# Antibody Fv mutations against a SWIM-type domain-containing protein

A glutamine on a strand of the target, a SWIM-type domain-containing protein, lay within reach of both chains of the starting antibody Fv. No experimental measurements were used, so all structures and binding effects here are computational predictions.

Target: MDGTLPAVAEELLKEIRKAFRETSHVPDDLLLGLKFVFGPSAVPALDLVDQRSVTRVVSPSGRTAYQVLGSSGKLYTCYSSCHFCTCPAFGFTVLQKSESLLCKHILAVYLSQAMEACQELTVSEEQLTSILLAEEEDEG

Starting design: VH: QVQLQESGPGLVKPSETLSLTCTVSGFSVKYSYLHWVRQAPGKGLEWLGVILNGTITSYNTPFTSRLTISVDTSKNQFSLKLSSVTAADTAVYYCARQLHGLFDHWGQGTLVTVSS VL: EIVLTQSPDFQSVTPKEKVTITCRASQSVGKFLHWYQQKPDQSPKLLIKHAKTLESGIPSRFSGSGSGTDFTLTINSLEAEDAATYYCQQTTITPYTFGQGTKLEIK

Predicted complex (target, then binder):
Amino acid sequence: MDGTLPAVAEELLKEIRKAFRETSHVPDDLLLGLKFVFGPSAVPALDLVDQRSVTRVVSPSGRTAYQVLGSSGKLYTCYSSCHFCTCPAFGFTVLQKSESLLCKHILAVYLSQAMEACQELTVSEEQLTSILLAEEEDEG
Amino acid sequence: QVQLQESGPGLVKPSETLSLTCTVSGFSVKYSYLHWVRQAPGKGLEWLGVILNGTITSYNTPFTSRLTISVDTSKNQFSLKLSSVTAADTAVYYCARQLHGLFDHWGQGTLVTVSS
Amino acid sequence: EIVLTQSPDFQSVTPKEKVTITCRASQSVGKFLHWYQQKPDQSPKLLIKHAKTLESGIPSRFSGSGSGTDFTLTINSLEAEDAATYYCQQTTITPYTFGQGTKLEIK
Repeated sequence: MDGTLPAVAEELLKEIRKAFRETSHVPDDLLLGLKFVFGPSAVPALDLVDQRSVTRVVSPSGRTAYQVLGSSGKLYTCYSSCHFCTCPAFGFTVLQKSESLLCKHILAVYLSQAMEACQELTVSEEQLTSILLAEEEDEG
Repeated sequence: QVQLQESGPGLVKPSETLSLTCTVSGFSVKYSYLHWVRQAPGKGLEWLGVILNGTITSYNTPFTSRLTISVDTSKNQFSLKLSSVTAADTAVYYCARQLHGLFDHWGQGTLVTVSS
Repeated sequence: EIVLTQSPDFQSVTPKEKVTITCRASQSVGKFLHWYQQKPDQSPKLLIKHAKTLESGIPSRFSGSGSGTDFTLTINSLEAEDAATYYCQQTTITPYTFGQGTKLEIK
């Protein structure tokens, strides 16, 4: 239900999820496919997954955002439903230049979901709203 | 080197607020997942809650109305306040850091006794 | 909330014997299950991370296995210093939870 990814990218992520569900392992062919489809974001995204850097933040109503711990120690907010990330690479490379399909943080969210490597943190509705609004304040 | 150290009063009266501070070195409280865990005498470990990114909190269900975790970035500290305490809140309190999905560093623990 | 149930609660063991402690989760925790050792008046000490990975500095007689809901901590040749209480912990979803503990004593 992604809507904005090219079909080949959506199919690759689906195949990774399917392979992981069946064997708890992602075949090397699919990992190489990630590099082909997502370019330079692929290896850094896999590193983030291996380091358990992705946390699903959930409110009681079921609203969800993702927090990704970057290599610098900063937390970035990502929304898989609209392919959005608060990191500078998303703003510059993805939105302005259209040079990359996804930033490494959004790709790490998709991969962590597919490989069952997300931790989950339950927060209040007010705190989730604060997370959603904080990206505007961090730009100040 | 990463270190965490709990501090605060060892004795708290019933119905008052238990207040503890964890002083941190070797990393920043602002960009970390920081936890409080407690252990009543002779009992097991009980997770109390987490603060992440200095502001976002998640508390264990029995404590949602009584527990506040917060950070003080200028002192590189985070704290726990537990209101309306009873004897059941007597425990050793630990602070801990989460990295790579696990608690990689713990404080030494501090005993807090709730008694008249 | 994910409940972790350890077995046994208590075991008196002879040095050099093999000891097995189990942890069962009420729902899948994947590999986000960790084992701790705690001696009296000390903070918990991490032994095994992510079900199977030995923490640096931990003797090789300790090992972990399992995934999903069923996990095992094994001490292959018990030493006197291994007398302690052992806890499993899940960090898949908050509230994070611990097992009730398994106390090992030397006899």

Numbering is sequential along each chain. Binder residues carry VH or VL, and unprefixed residues belong to the target. The glutamine, Q119, hydrogen-bonded to VH Q98 and VL T91. CDR-L3 paired with the backbone of E120, CDR-H2 covered L75, L121, V123 and I131, and VL F32 lay against R52, A117 and Q119. Each mutant was built from the best design so far, called the reference.

Mutant 1. Swapped into the reference, VH G101Q/VL Y96H greatly impaired predicted binding. VH G101 in CDR-H3 had grazed R52 and Q119, and VL Y96 in CDR-L3 had grazed Q119 and E120. The mutant could not be placed reliably. A glutamine may have crowded the space left by glycine, although the loss of the tyrosine could also have mattered.

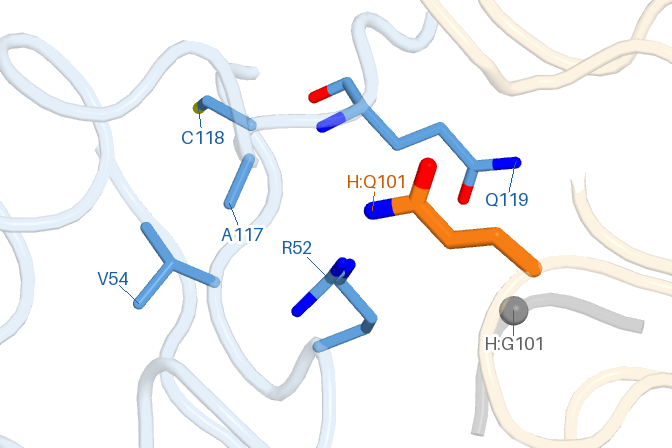
VH G101Q near target R52 and Q119, with the old side chain in gray, the new one in orange and target residues in blue. Dashes in these pictures mark polar contacts in a single prediction; the description keeps to bonds found in a majority of the models.

Mutant 2. The thing to know about VH N53F/VL F32H is that it sharply weakened the modelled interaction. VH N53 in CDR-H2 had rested on L75, and VL F32 in CDR-L1 on R52, A117 and Q119. No dependable structure emerged. The smaller, more polar histidine may have covered its patch poorly, or the new phenylalanine may not have fitted beside L75.

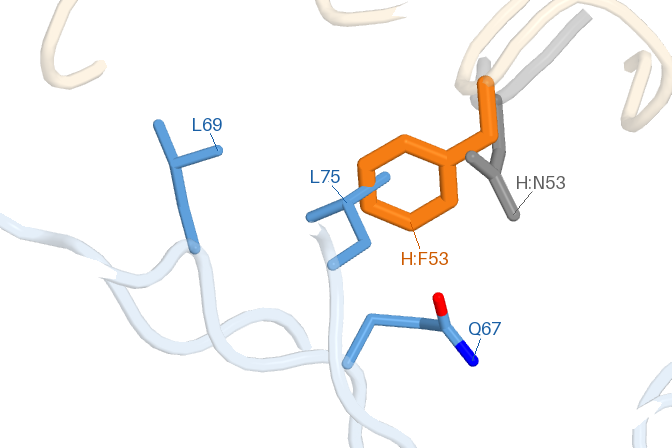
VH N53F laid onto the reference pose, near target Q67, L69 and L75.

Mutant 3. VH Q98L/VL I93Y, built from the reference, was predicted to be much the weaker binder. Leucine could not reproduce the hydrogen bond from VH Q98 and only skimmed Q119, while VH Y31 lost contact with G73. VL Y93 leaned on E120 as isoleucine had. The missing polar partner for Q119 was a plausible cause, though neither mutation was tested alone.

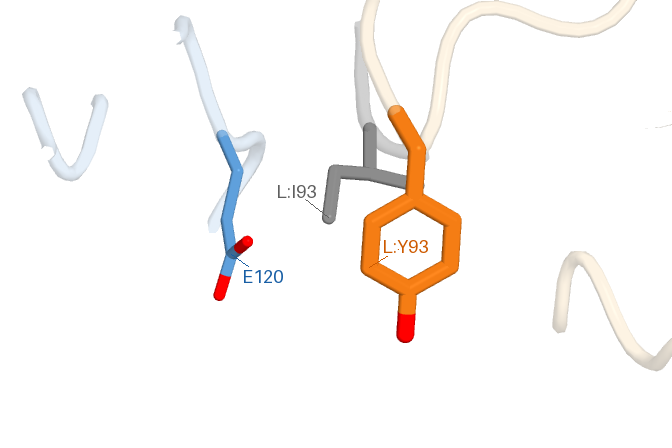
VL I93Y beside target E120.

Mutant 4. By the model's reckoning, VH I56M/VL T91R bound far more weakly than the reference. VH I56 had sat against the hydrophobic V123 and I131, and VL T91 had hydrogen-bonded to Q119 through backbone and side chain. The new contacts were uncertain, but a long, charged arginine was probably hard to fit in the threonine's place.

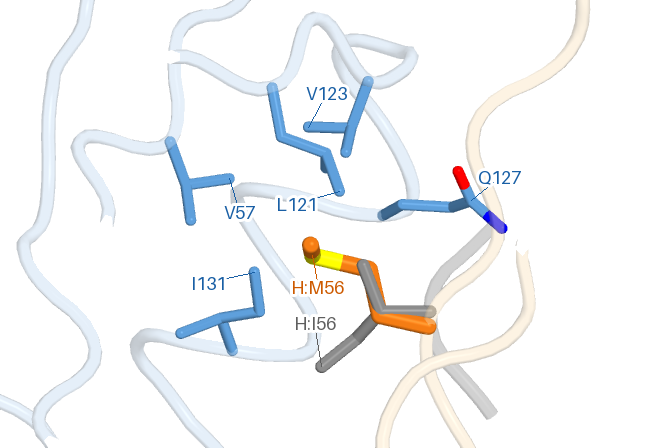
VH I56M laid onto the reference pose, near target L121, V123 and I131.

Mutant 5. VH T57Q/H100L was expected to weaken the complex severely. VH T57 had hydrogen-bonded to Q127, and VH H100 had touched Q51, both helix residues of the target. With no trustworthy pose, the cause could only be inferred: glutamine may have been too long to keep the threonine's geometry, and leucine offered Q51 nothing polar.

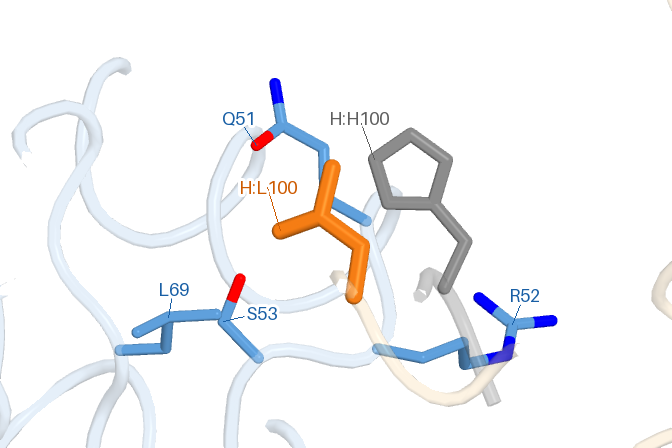
VH H100L near target Q51, R52 and S53.

Mutant 6. In VH Y31R/S58D, computed binding was far weaker than in the reference. VH Y31 in CDR-H1 had lain over G73, while VH S58 had touched L121 and hydrogen-bonded to the T122 backbone. The mutant found no convincing position. Aspartate normally cannot donate a hydrogen bond as serine does, and its charge may have been costly beside L121.

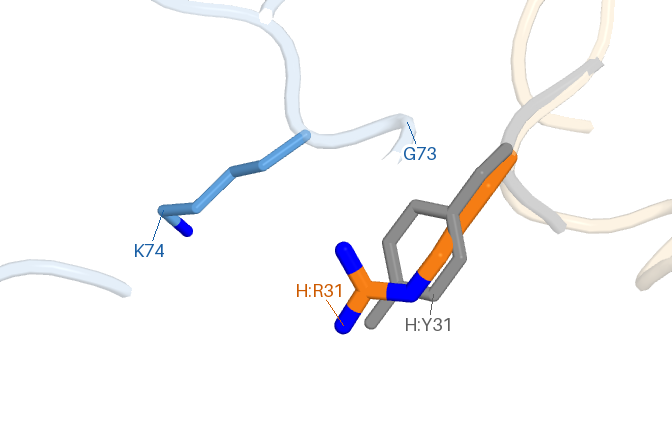
VH Y31R near target G73 and K74.

Mutant 7. Introduced into the reference, VH N53M/VL F32L impaired predicted binding. Methionine kept the L75 contact, and VH I56 picked up Q127. VL L32 still met R52 and Q119 but no longer reached A117, and the VL T91 backbone lost its hydrogen bond to Q119. This suggested that a flat ring covered the patch better than a branched side chain.

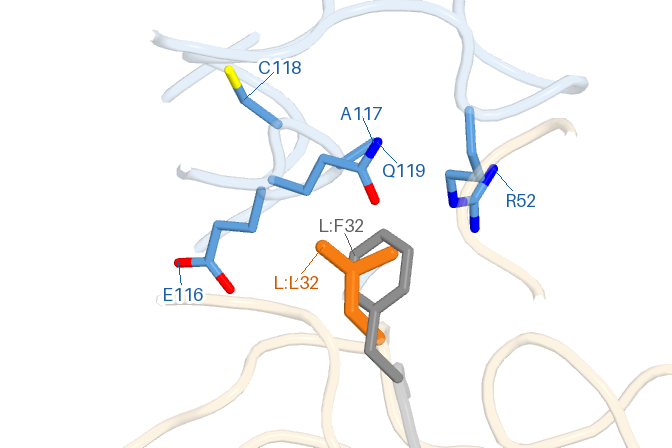
VL F32L near target R52, A117 and Q119.

Mutant 8. The main point about VH Y33W/L99I is that it left the predicted interaction about the same. VH Y33 had hydrogen-bonded to target T55 and touched L75, whereas tryptophan lay against target T55, Q119 and L121. Q119 lost its contact with VL F32 and its bond to the VL T91 backbone, so gains and losses may have cancelled. Neither residue at VH 99 made steady contact, and the reference was kept.

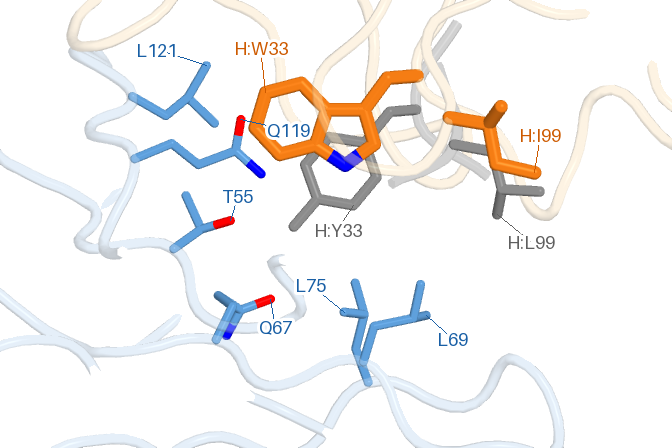
VH Y33W/L99I with target T55, L75, Q119 and L121.

Mutant 9. VH T55H/VL T94L, made from the reference, was by far the weaker binder in the prediction. VH T55 had only brushed Q127. VL T94 had paired with the E120 backbone, touched L121 and hydrogen-bonded to the T122 backbone. Although the new pose was unresolved, leucine lacks the hydroxyl for that last bond, and its bulk may have disturbed the backbone pairing.

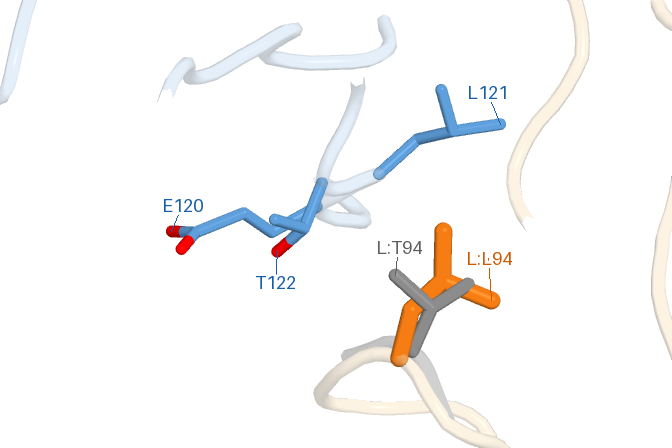
VL T94L laid onto the reference pose, beside target E120, L121 and T122.

Mutant 10. As modelled, VH H100G/VL F32W was about as good a binder as the reference, which was retained. Tryptophan kept R52 and A117 and added a hydrogen bond to the E116 backbone, presumably through its ring NH. It no longer covered Q119, which also lost its bond to the VL T91 backbone. Glycine gave up most of the Q51 contact, possibly offsetting a gain.

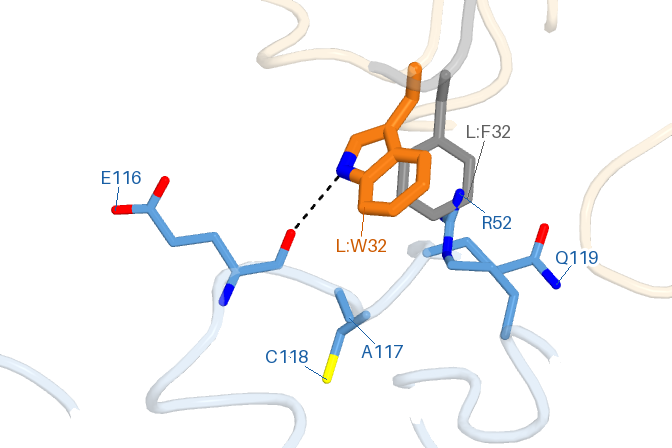
VL F32W near target R52, E116 and A117.

Mutant 11. VH I56Y/Q98Y was expected to destabilize the complex greatly. Large rings replaced both the isoleucine against V123 and I131 and the glutamine bonded to Q119. No reliable arrangement was found, and either ring may have been too bulky for its site.

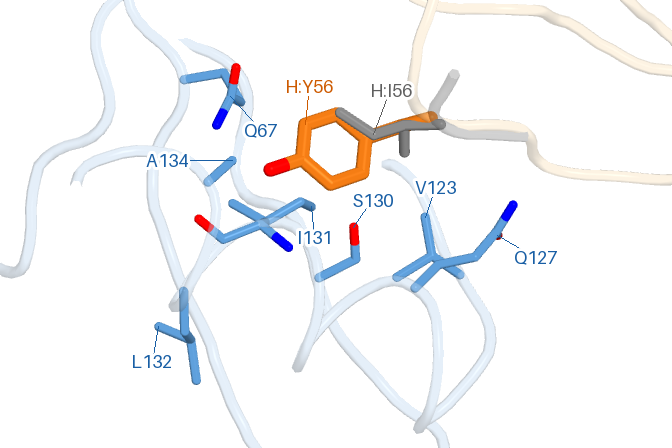
VH I56Y laid onto the reference pose, near target V123, Q127 and I131.

Mutant 12. In VH N53L/Q98M, the modelled hold on the target was much weaker than in the reference. The amides that had met L75 and Q119 both became nonpolar, and the new contacts could not be established. As in mutants 3 and 11, the amide at VH 98 was gone, consistent with Q119 needing that partner.

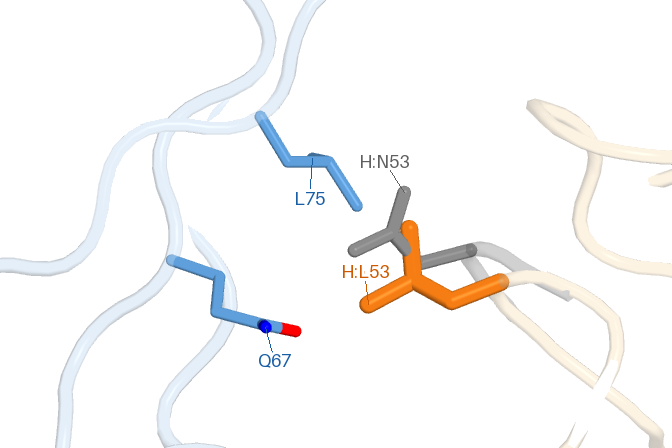
VH N53L near target Q67 and L75.

Mutant 13. Swapped into the reference, VH L99Y/VL F32W boosted predicted binding, and both mutations were carried forward. VL W32 again kept R52 and A117 and traded the Q119 contact for a bond to the E116 backbone. The VL T91 backbone switched its hydrogen bond from Q119 to R52, the VH T55 backbone bonded to Q127, and VH I56 reached Q67. VH Y99, like the leucine, had no steady target contact, so any contribution was probably indirect, perhaps through the shape of CDR-H3. The difference from mutant 10 could have reflected that tyrosine, the retained VH H100, or both.

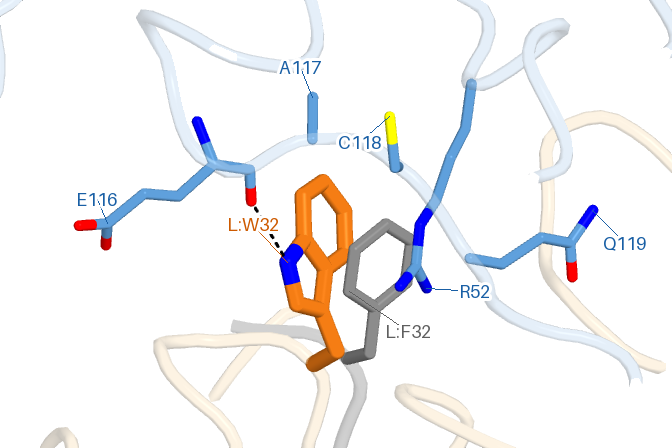
VL F32W with target R52, E116, A117 and Q119.

Mutant 14. The thing to know about VH Y31I/G101L is that it weakened the computed interaction greatly relative to the new reference. VH Y31 had covered G73, and VH G101 had just reached Q51. The mutant had no credible placement. Together with mutant 1, this hinted that VH 101 lacked room for a large side chain or needed the flexibility of glycine.

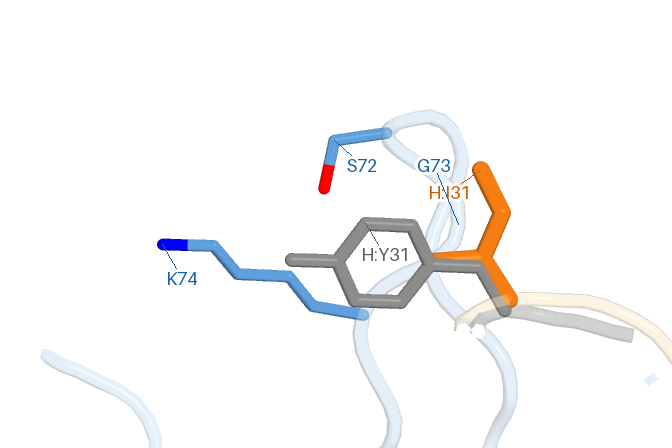
VH Y31I laid onto the reference pose, near target S72, G73 and K74.

Mutant 15. VH Y31N/VL T92N, built from the reference, was predicted to be the stronger binder and replaced it. VH N31 kept the G73 contact with a smaller side chain. VL N92 preserved the backbone pairing with E120 and added a hydrogen bond to R52, while VL T91 lost a side-chain bond to that arginine. An amide oxygen is a good acceptor for arginine, which may explain the gain, although the mutations were not separated.

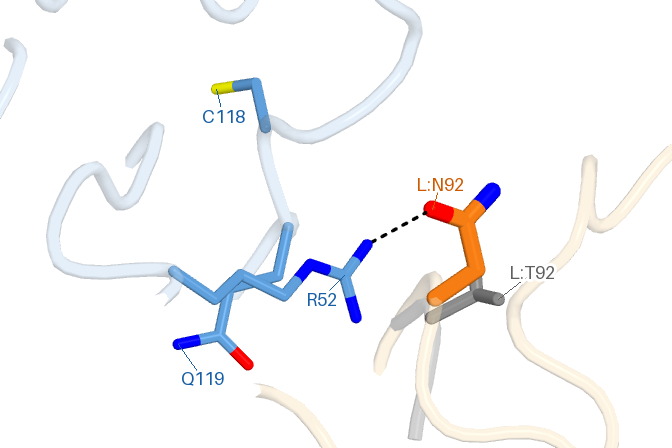
VL T92N near target R52, C118 and Q119.

Mutant 15 was the best design overall, carrying VH Y31N/L99Y and VL F32W/T92N. It was predicted to bind far better than the start, with moderate confidence in the modelled interface.

Final design: VH: QVQLQESGPGLVKPSETLSLTCTVSGFSVKNSYLHWVRQAPGKGLEWLGVILNGTITSYNTPFTSRLTISVDTSKNQFSLKLSSVTAADTAVYYCARQYHGLFDHWGQGTLVTVSS VL: EIVLTQSPDFQSVTPKEKVTITCRASQSVGKWLHWYQQKPDQSPKLLIKHAKTLESGIPSRFSGSGSGTDFTLTINSLEAEDAATYYCQQTNITPYTFGQGTKLEIK

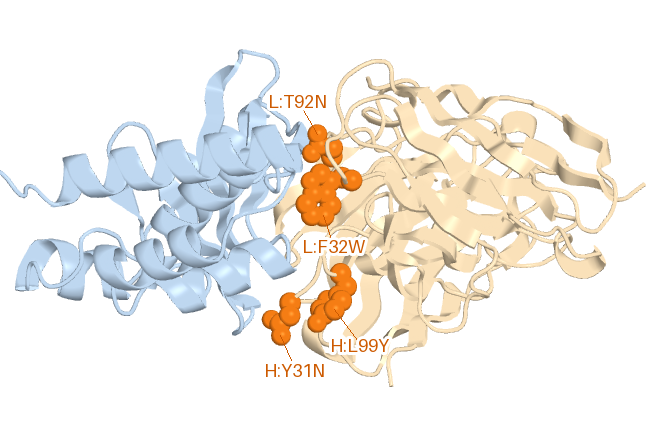
The final complex, with the target in pale blue, the binder in pale orange and side chains that differ from the start as orange spheres.

The predictions favored polar partners around Q119, supplied in the final design by VH Y33, VH Q98 and VL Y96. Along the same strand, they favored backbone pairing of VL N92 and VL T94 with E120, and small hydroxyl side chains at VH 58 and VL 94 for the T122 backbone. Aliphatic VH V50, VH L52 and VH I56 covered L121, L75 and I131, while VH T57 bonded to Q127. Around R52 and E116, the preferred combination had tryptophan at VL 32 and asparagine at VL 92, accompanied elsewhere by VH N31 and VH Y99.

Because mutations came in pairs, the warnings are inferences. The predictions argued against losing the amide at VH 98, enlarging VH G101, shrinking the ring at VL 32, replacing VH N53 with hydrophobic residues or VH I56 with longer ones, and putting bulky or charged side chains at VH 58, VL 91 or VL 94.